A nanobody against a Paenibacillus DUF2642 protein

The target is a DUF2642 domain-containing protein from Paenibacillus, possibly a single domain of it, and the binder is a nanobody of 120 residues.

Target sequence: MDNTTSSNTSKQMHYLNQVDLAKALQANNSADVELSIHDIIFAAIHQSKLIRFIVNKGRGVQQSIPGRILDFDPARSLIHVYHVDEKQVYILQLNEIDEFIV

Starting nanobody: EVQLVESGGGVVQPGGSLRLSCAASGFTFSSSTMYWYRQAAGIERELIARINPDSDTIYVDSVKGRFTISRDNSENTMYLQMNSLRAEDTGLYYCAKIAIINFRRGILIWGQGTLVTVSS

In silico complex, binder last:
């Protein structure tokens, strides 16, 4: 029985619940970050966080999408974002997202 | 046409239980991800749970451990078992699905909602 491993995992999730999610999302610009982007995305779903997504549209154009994450498909790296003003679902590839702003 | 019809709402005491149903038609239910939302007075609708075609579930923190989402593909029906109900669970409960418009966009299609009132 490894209570230490289970306790550390619980502390990370508890830490996300208590920590400014905007800072955690901004720190996720490297594969070596302590918390994976998957964990951060699922925490945002669990906490019903409103996030402004800055999406790269190509040719130097960006789009700002204020929304809540509905679902995440890690195998396809697809995120479903419900735009709070337009009331539409945006289907985004994670690599299209330049910034997550809380 | 896509139709979602919620039922099972009612008045219960705090600590009580209710089971909501969402009867679905007009699409392939067994291959669709389904959602439960709720709306308290003066607040925008909020996601509370989702269930994918493989029955994997996600819950928001406020209902985790108290609510259970499930589906019966043979009956085209989704369920929400609500236990340990609290006054803050009062609201209109909607089932929903995403209707895809194109590879980048969708919309949520909602039912009419079923009212849950938790009061003494």
């Amino acid at each position: 029985m490894d209570n230490t491993t289970s306790s550390n995992t619980s502390k990370q999730m508890h830490y996300l619940n208590q920590v400014d999610l905007a800072k955690a999302l901004q720190a996720n610009n490297s594969a070596d970050v302590e918390l994976s982007i998957h964990d951060i995305i699922f925490a945002a779903i669990h906490q019903s966080k409103l996030i402004r997504f800055i999406v790269n549209k190509g040719r130097g154009v960006q789009q700002s999408i204020p929304g809540r994450i509905l679902d995440f498909d890690p195998a396809r790296s697809l995120i479903h974002v419900y735009h709070v003003d337009e009331k539409q679902v945006y289907i985004l590839q994670l690599n299209e997202i330049d910034e997550f702003i809380v | 046409e896509v139709q979602l019809v919620e039922s099972g709402g009612g008045v219960v005491q705090p600590g009580g239980s209710l089971r909501l149903s969402c009867a679905a038609s007009g699409f392939t239910f067994s291959s669709s991800t389904m959602y439960w939302y709720r709306q308290a007075a003066g607040i925008e609708r909020e996601l509370i749970a989702r269930i994918n075609p493989d029955s994997d579930t996600i819950y928001v923190d406020s209902v985790k451990g108290r609510f259970t989402i499930s589906r019966d593909n043979s009956e085209n029906t989704m369920y929400l078992q609500m236990n340990s109900l609290r006054a803050e669970d009062t609201g209109l409960y909607y089932c929903a699905k995403i209707a895809i418009i194109n590879f980048r966009r969708g919309i949520l299609i909602w039912g009419q909602g079923t009212l849950v009132t938790v009061s003494s």

Numbering runs sequentially along each chain and follows no antibody scheme. The site on the target includes a helix bearing F42, I45 and H46, and strands bearing L70, D71, H80, Y82 and K87 through I91, with the acidic E86 and E96 nearby. Every structure and outcome here is a computed prediction, and none comes from an experiment.

Each round makes one replacement in the nanobody and compares it with the reference, the best design so far.

If the L108F variant were made, would it lose grip on the target? Yes, its grip is predicted to loosen. In the binder's CDR3 loop, L108 rests against target L70 and Y82. Phenylalanine keeps both and also reaches target V89, so the contacts alone do not explain the decline. The rigid ring may fit this hydrophobic patch less well. The starting design remains the reference.

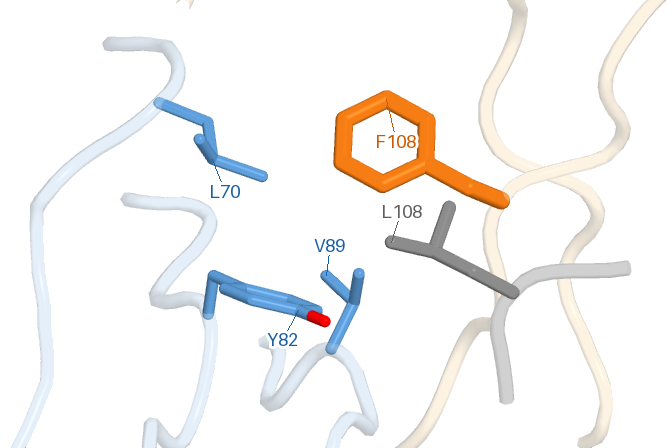
L108F with target L70, Y82 and V89, showing the old side chain in gray, the new one in orange and target residues in blue. Throughout, dashed lines are the polar contacts of just the one model drawn; only those that persist from model to model count as bonds in the text.

Is the I107E variant better, worse or a tie? Better, by prediction. The CDR3 isoleucine only grazes target Q88 and V89, and glutamate only grazes V89. No new contact accounts for the gain, though a charged side chain may suit a position so little engaged with the target. I107E is carried forward.

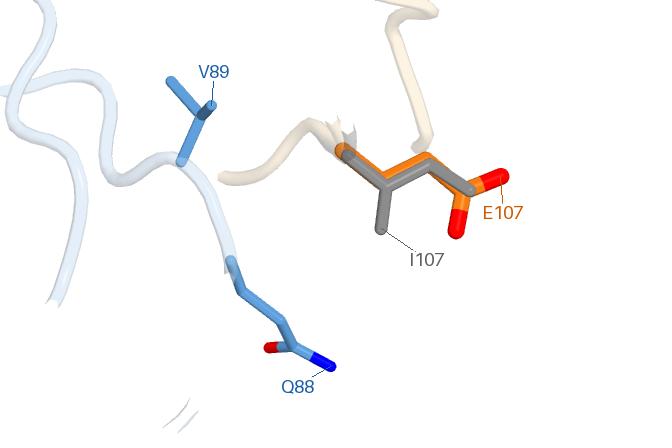
I107E beside target Q88 and V89.

Would F103P tighten or loosen the grip on the target? Tighten it, in the model. Both residues at this CDR3 position merely brush target I91, so the contacts offer no explanation. Proline restricts the backbone and may help hold the loop in a shape suited to binding. F103P joins I107E in the reference.

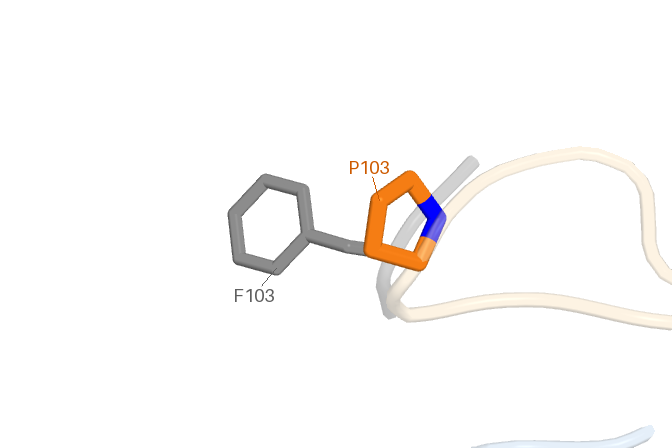
F103P, with no target residue close enough to be drawn.

Tighter or looser binding after I100L? Tighter, as computed. In CDR3, I100 lies against target I91, which leucine hardly reaches. Elsewhere, binder Y35, L47 and D61 gain packing against target D71, L70 and H46 respectively, while binder I58 and V60 lose theirs against H46. The benefit may come from this wider resettling of the interface. I100L is carried forward too.

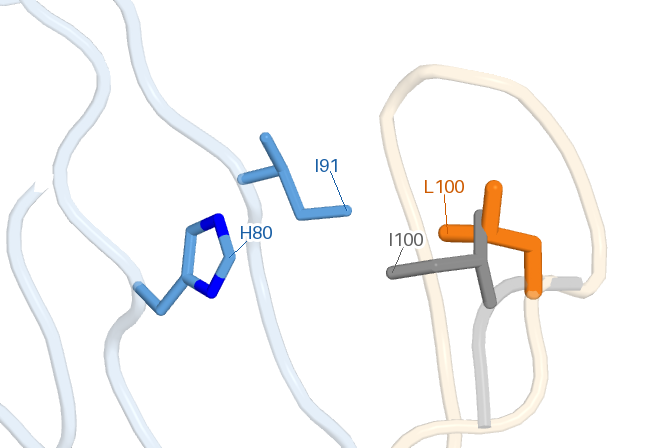
I100L with target H80 and I91.

What is the verdict on I58L: tighter, looser or the same? Predicted binding is about the same. In CDR2, I58 sits against F42 and I45 of the target helix. Leucine keeps both and adds target H46 without a clear benefit, which suggests that either medium-sized hydrophobic side chain serves. The reference keeps I58.

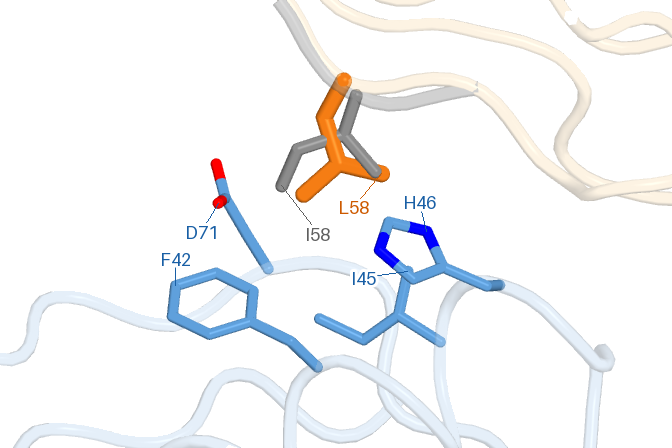
I58L with target F42, I45, H46 and D71.

Would a nanobody carrying R50D lose grip on the target? Yes, its modelled grip is far looser. R50 in CDR2 lies against target D71 and forms a salt bridge with it. Aspartate replaces that attraction with two negative charges close together, the likely cause of the drop. Binder Y35 also loses its hydrogen bond and packing with D71, and binder I98 comes away from target L70. R50 stays.

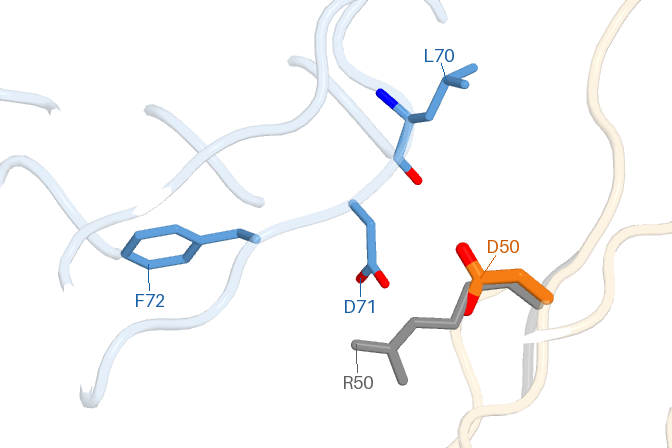
R50D with target L70, D71 and F72.

Does I58W count as better, worse or a tie? Far worse, by prediction. Tryptophan gives up this CDR2 position's contacts with target F42 and I45 and leans on target H46 instead. Binder L100 gains packing against target I91, but binder Y35 and R50 lose theirs against target D71, as does binder L47 against target L70. Since leucine is tolerated, the large ring probably brings too much bulk. I58 stays.

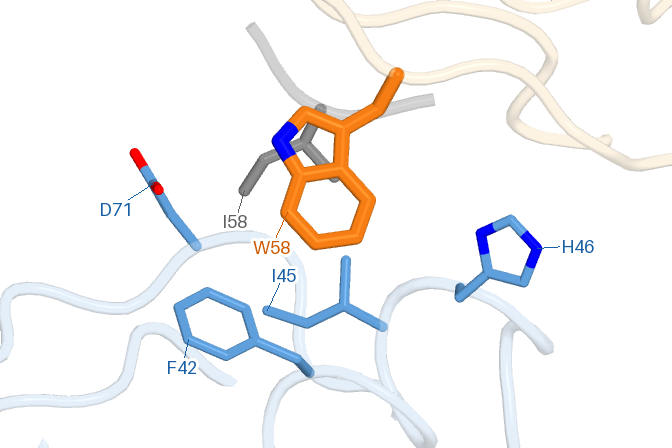
I58W with target F42, I45, H46 and D71.

Would R105N tighten or loosen the hold? Loosen it greatly, in the model. R105 in CDR3 forms a salt bridge with target E86, hydrogen bonds with target Q88 and Y90, and lies against Y90. The shorter, neutral asparagine only skims target V89, Y90 and I91, apparently unable to stand in for it. Packing of binder Y35 with target D71 and of binder I98 with target L70 also disappears. The reference keeps R105.

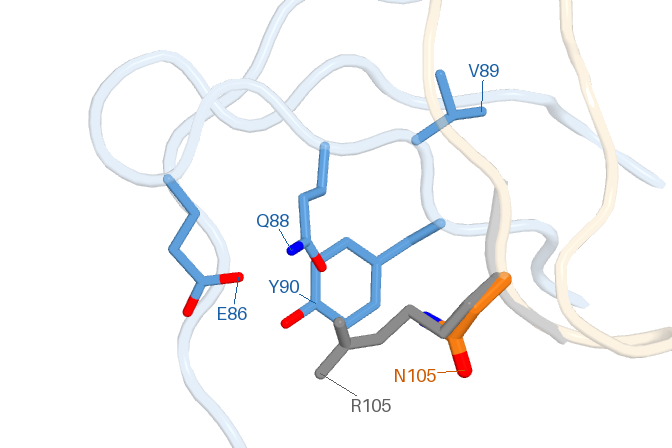
R105N with target E86, Q88, V89 and Y90.

Is binding tighter or looser after S55G? Neither, really, as computed. This CDR2 position has no lasting contact with the target as serine or as glycine. A salt bridge appears elsewhere, between binder framework E44 and target R68, but brings no clear advantage. The reference is unchanged.

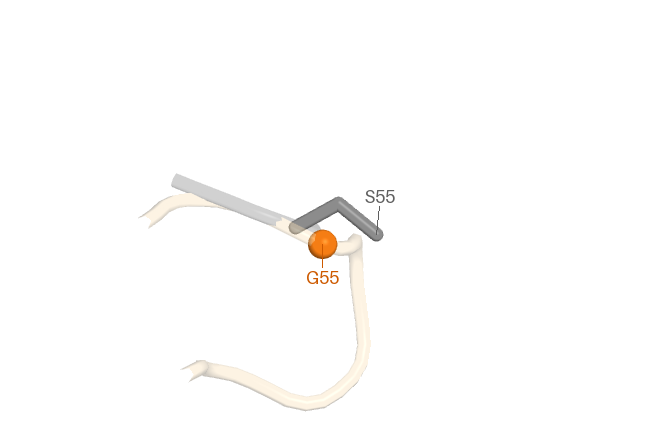
S55G, with no target residue near enough to show.

What is the call on R105S: tighter, looser or the same? Predicted binding is far looser. Arginine ties CDR3 to target E86, Q88 and Y90, whereas the serine variant cannot be placed on the target with confidence, so its contacts are unknown. Like asparagine, serine probably lacks the necessary reach and charge. R105 stays.

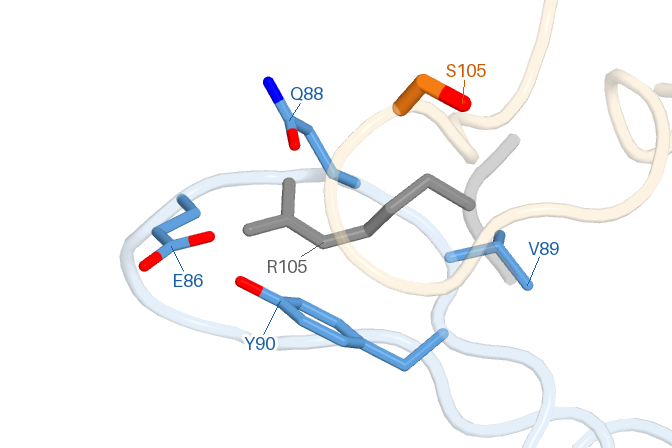
R105S with target E86, Q88, V89 and Y90.

If the G106L variant were made, would its grip slacken? Yes, it is expected to slacken sharply. G106 in CDR3 makes a backbone-to-backbone hydrogen bond with target V89, and with leucine no reliable bound arrangement emerges. Glycine has no side chain and allows unusual backbone angles, so leucine may crowd or distort this close pairing. G106 stays.

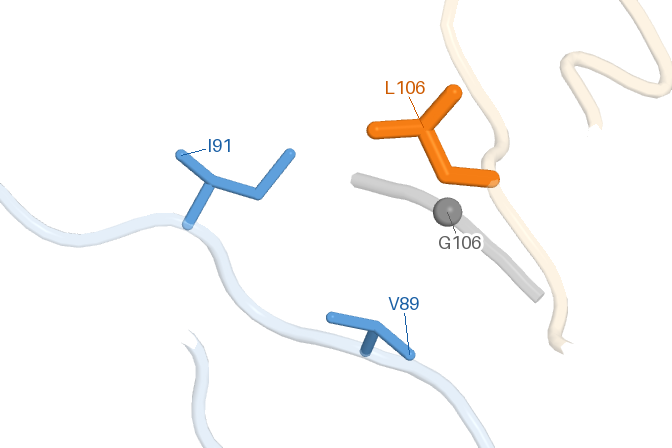
G106L, with the variant laid onto the earlier design's pose, beside target V89 and I91.

Better, worse or a tie for L108Q? Far worse, in the prediction. Leucine in CDR3 covers target L70 and Y82, while glutamine touches Y82 and V89 and leaves L70. Binder I98 also loses L70, and binder Y35 loses its hydrogen bond and packing with target D71. A polar amide seems a poor match for this hydrophobic patch. The reference keeps L108.

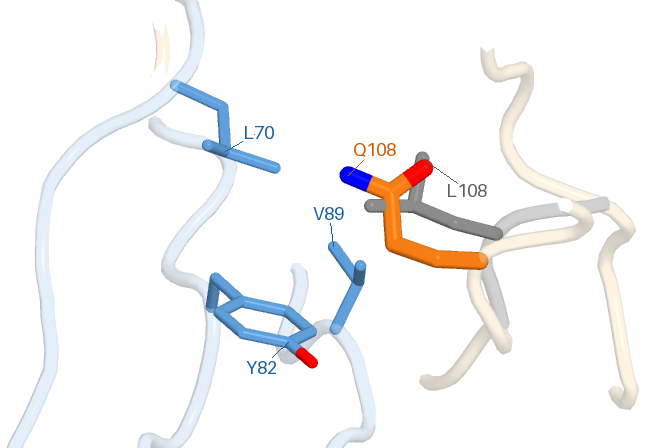
L108Q with target L70, Y82 and V89.

Would R104T tighten or loosen the grip? Likely neither, according to the model. R104 in CDR3 has a backbone hydrogen bond with target I91 and a salt bridge with target E96. Threonine keeps the backbone bond and drops the bridge, which suggests that the charge pair adds little. R104 remains in the reference.

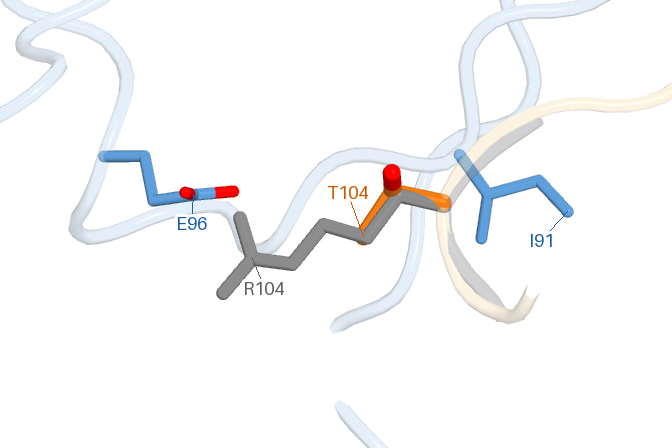
R104T with target I91 and E96.

Tighter or looser binding after R104G? Predicted binding is about the same. The salt bridge to target E96 goes again, and the backbone bond to target I91 survives even without a side chain. This CDR3 position appears to work mainly through its backbone. The replacement is not carried forward.

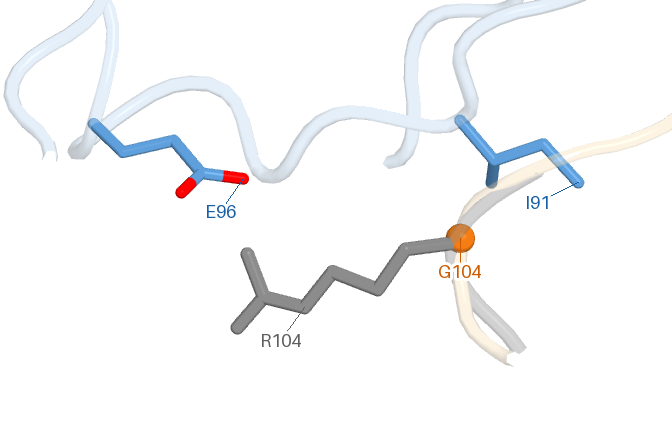
R104G with target I91 and E96.

How is R105K judged: tighter, looser or the same? About the same, as computed. Lysine lacks arginine's salt bridge to target E86 and hydrogen bond to target Y90, but it hydrogen bonds with target Q88 and lies against both Q88 and Y90. A long, positive side chain at this CDR3 position seems sufficient even without the bridge. The reference keeps R105.

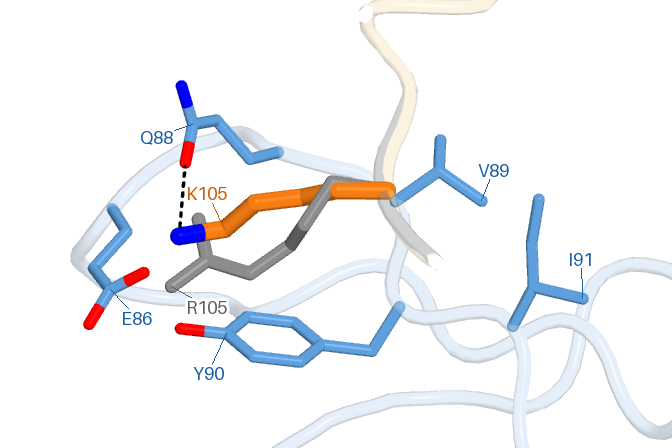
R105K with target E86, Q88, V89, Y90 and I91.

Would the N52T variant lose grip on the target? No, its predicted grip stays about the same. Neither asparagine nor threonine makes a persistent target contact from this CDR2 position, so exchanging one small polar residue for another probably leaves the interface alone. N52 stays.

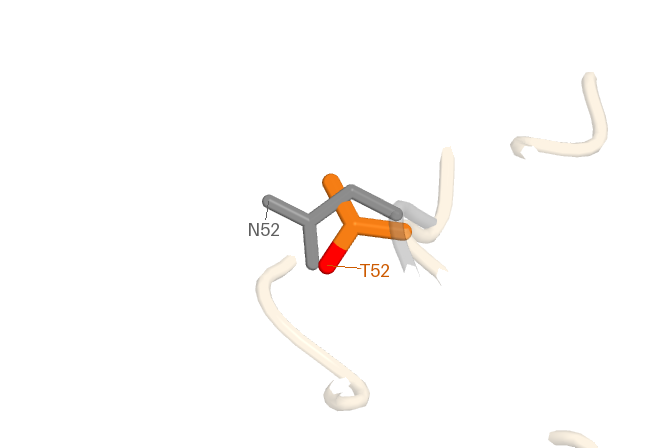
N52T, with no target residue close enough to appear.

Is L108K better, worse or a tie? Far worse, by prediction. Leucine in CDR3 nestles against target L70 and Y82, but the lysine variant yields no trustworthy bound structure from which to read contacts. Burying a charge against a hydrophobic surface is costly, a plausible reason that agrees with the glutamine result. L108 stays.

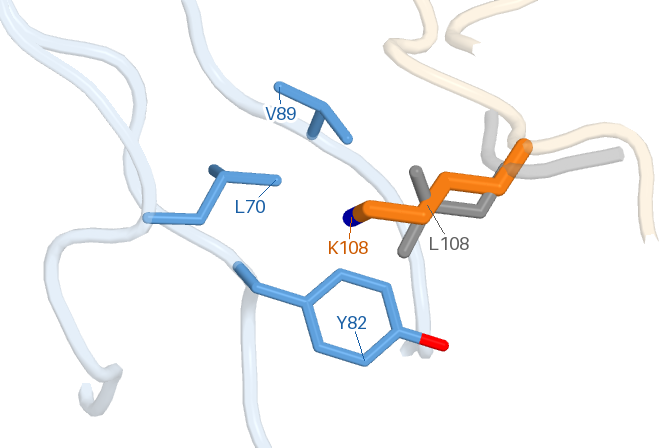
L108K with target L70, Y82 and V89.

Would R105T tighten or loosen the hold on the target? Loosen it a great deal, in the model. Threonine still rests against target Y90 from CDR3, but arginine's salt bridge to target E86 and hydrogen bonds to target Q88 and Y90 are gone. Binder I98 also loses target L70. Touching Y90 alone appears insufficient, and the reference keeps R105.

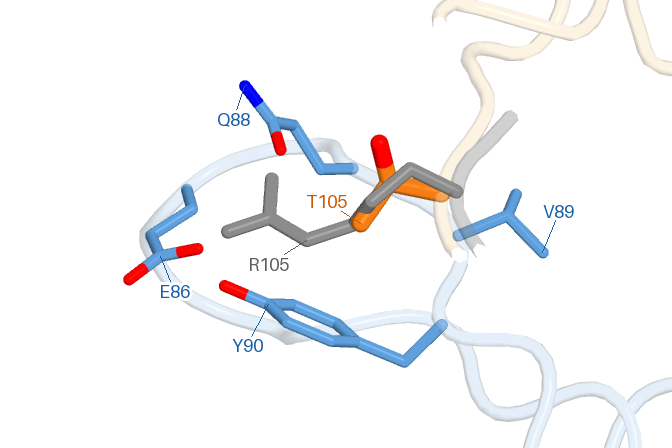
R105T with target E86, Q88, V89 and Y90.

Which design is best overall? It is the one carrying I100L, F103P and I107E, which is predicted to bind far better than the start and has a confidently modelled interface.

Final nanobody: EVQLVESGGGVVQPGGSLRLSCAASGFTFSSSTMYWYRQAAGIERELIARINPDSDTIYVDSVKGRFTISRDNSENTMYLQMNSLRAEDTGLYYCAKIALINPRRGELIWGQGTLVTVSS

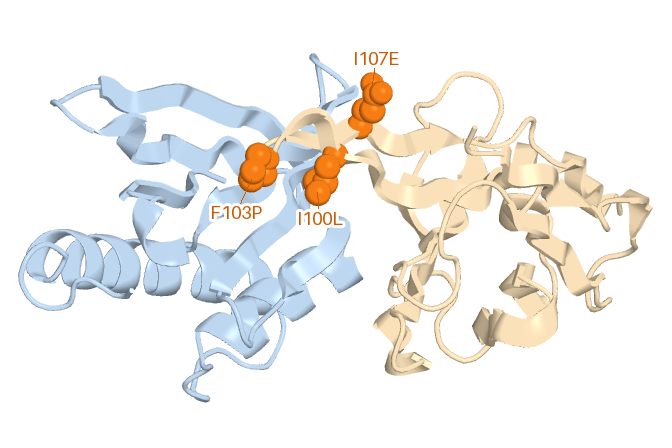
The whole final complex, with the target in pale blue, the binder in pale orange and side chains that differ from the start as orange spheres.

What does this target want from a binder? The predictions favor a CDR3 whose backbone pairs with target I91 and V89 through binder positions 104 and 106. The side chain at 104 appears dispensable, while 106 does far better as glycine than as leucine. Position 105 wants a long, positive side chain, arginine or lysine, that reaches target Q88 and Y90, and 108 wants leucine against target L70 and Y82. Binder L100, P103 and E107 are favored although they hardly touch the target.

In CDR2, the predictions favor arginine at 50 opposite target D71, and isoleucine or leucine at 58 against target F42 and I45, while 52 and 55 tolerate the replacements tried. Binder Y35, E44, L47, Y59, D61 and I98 complete the modelled interface, but their preferences are untested. The changes to avoid, by these predictions, are a negative charge at 50, a bulky ring at 58, short neutral side chains at 105, bulk at 106, and a polar, charged or, less severely, aromatic residue at 108.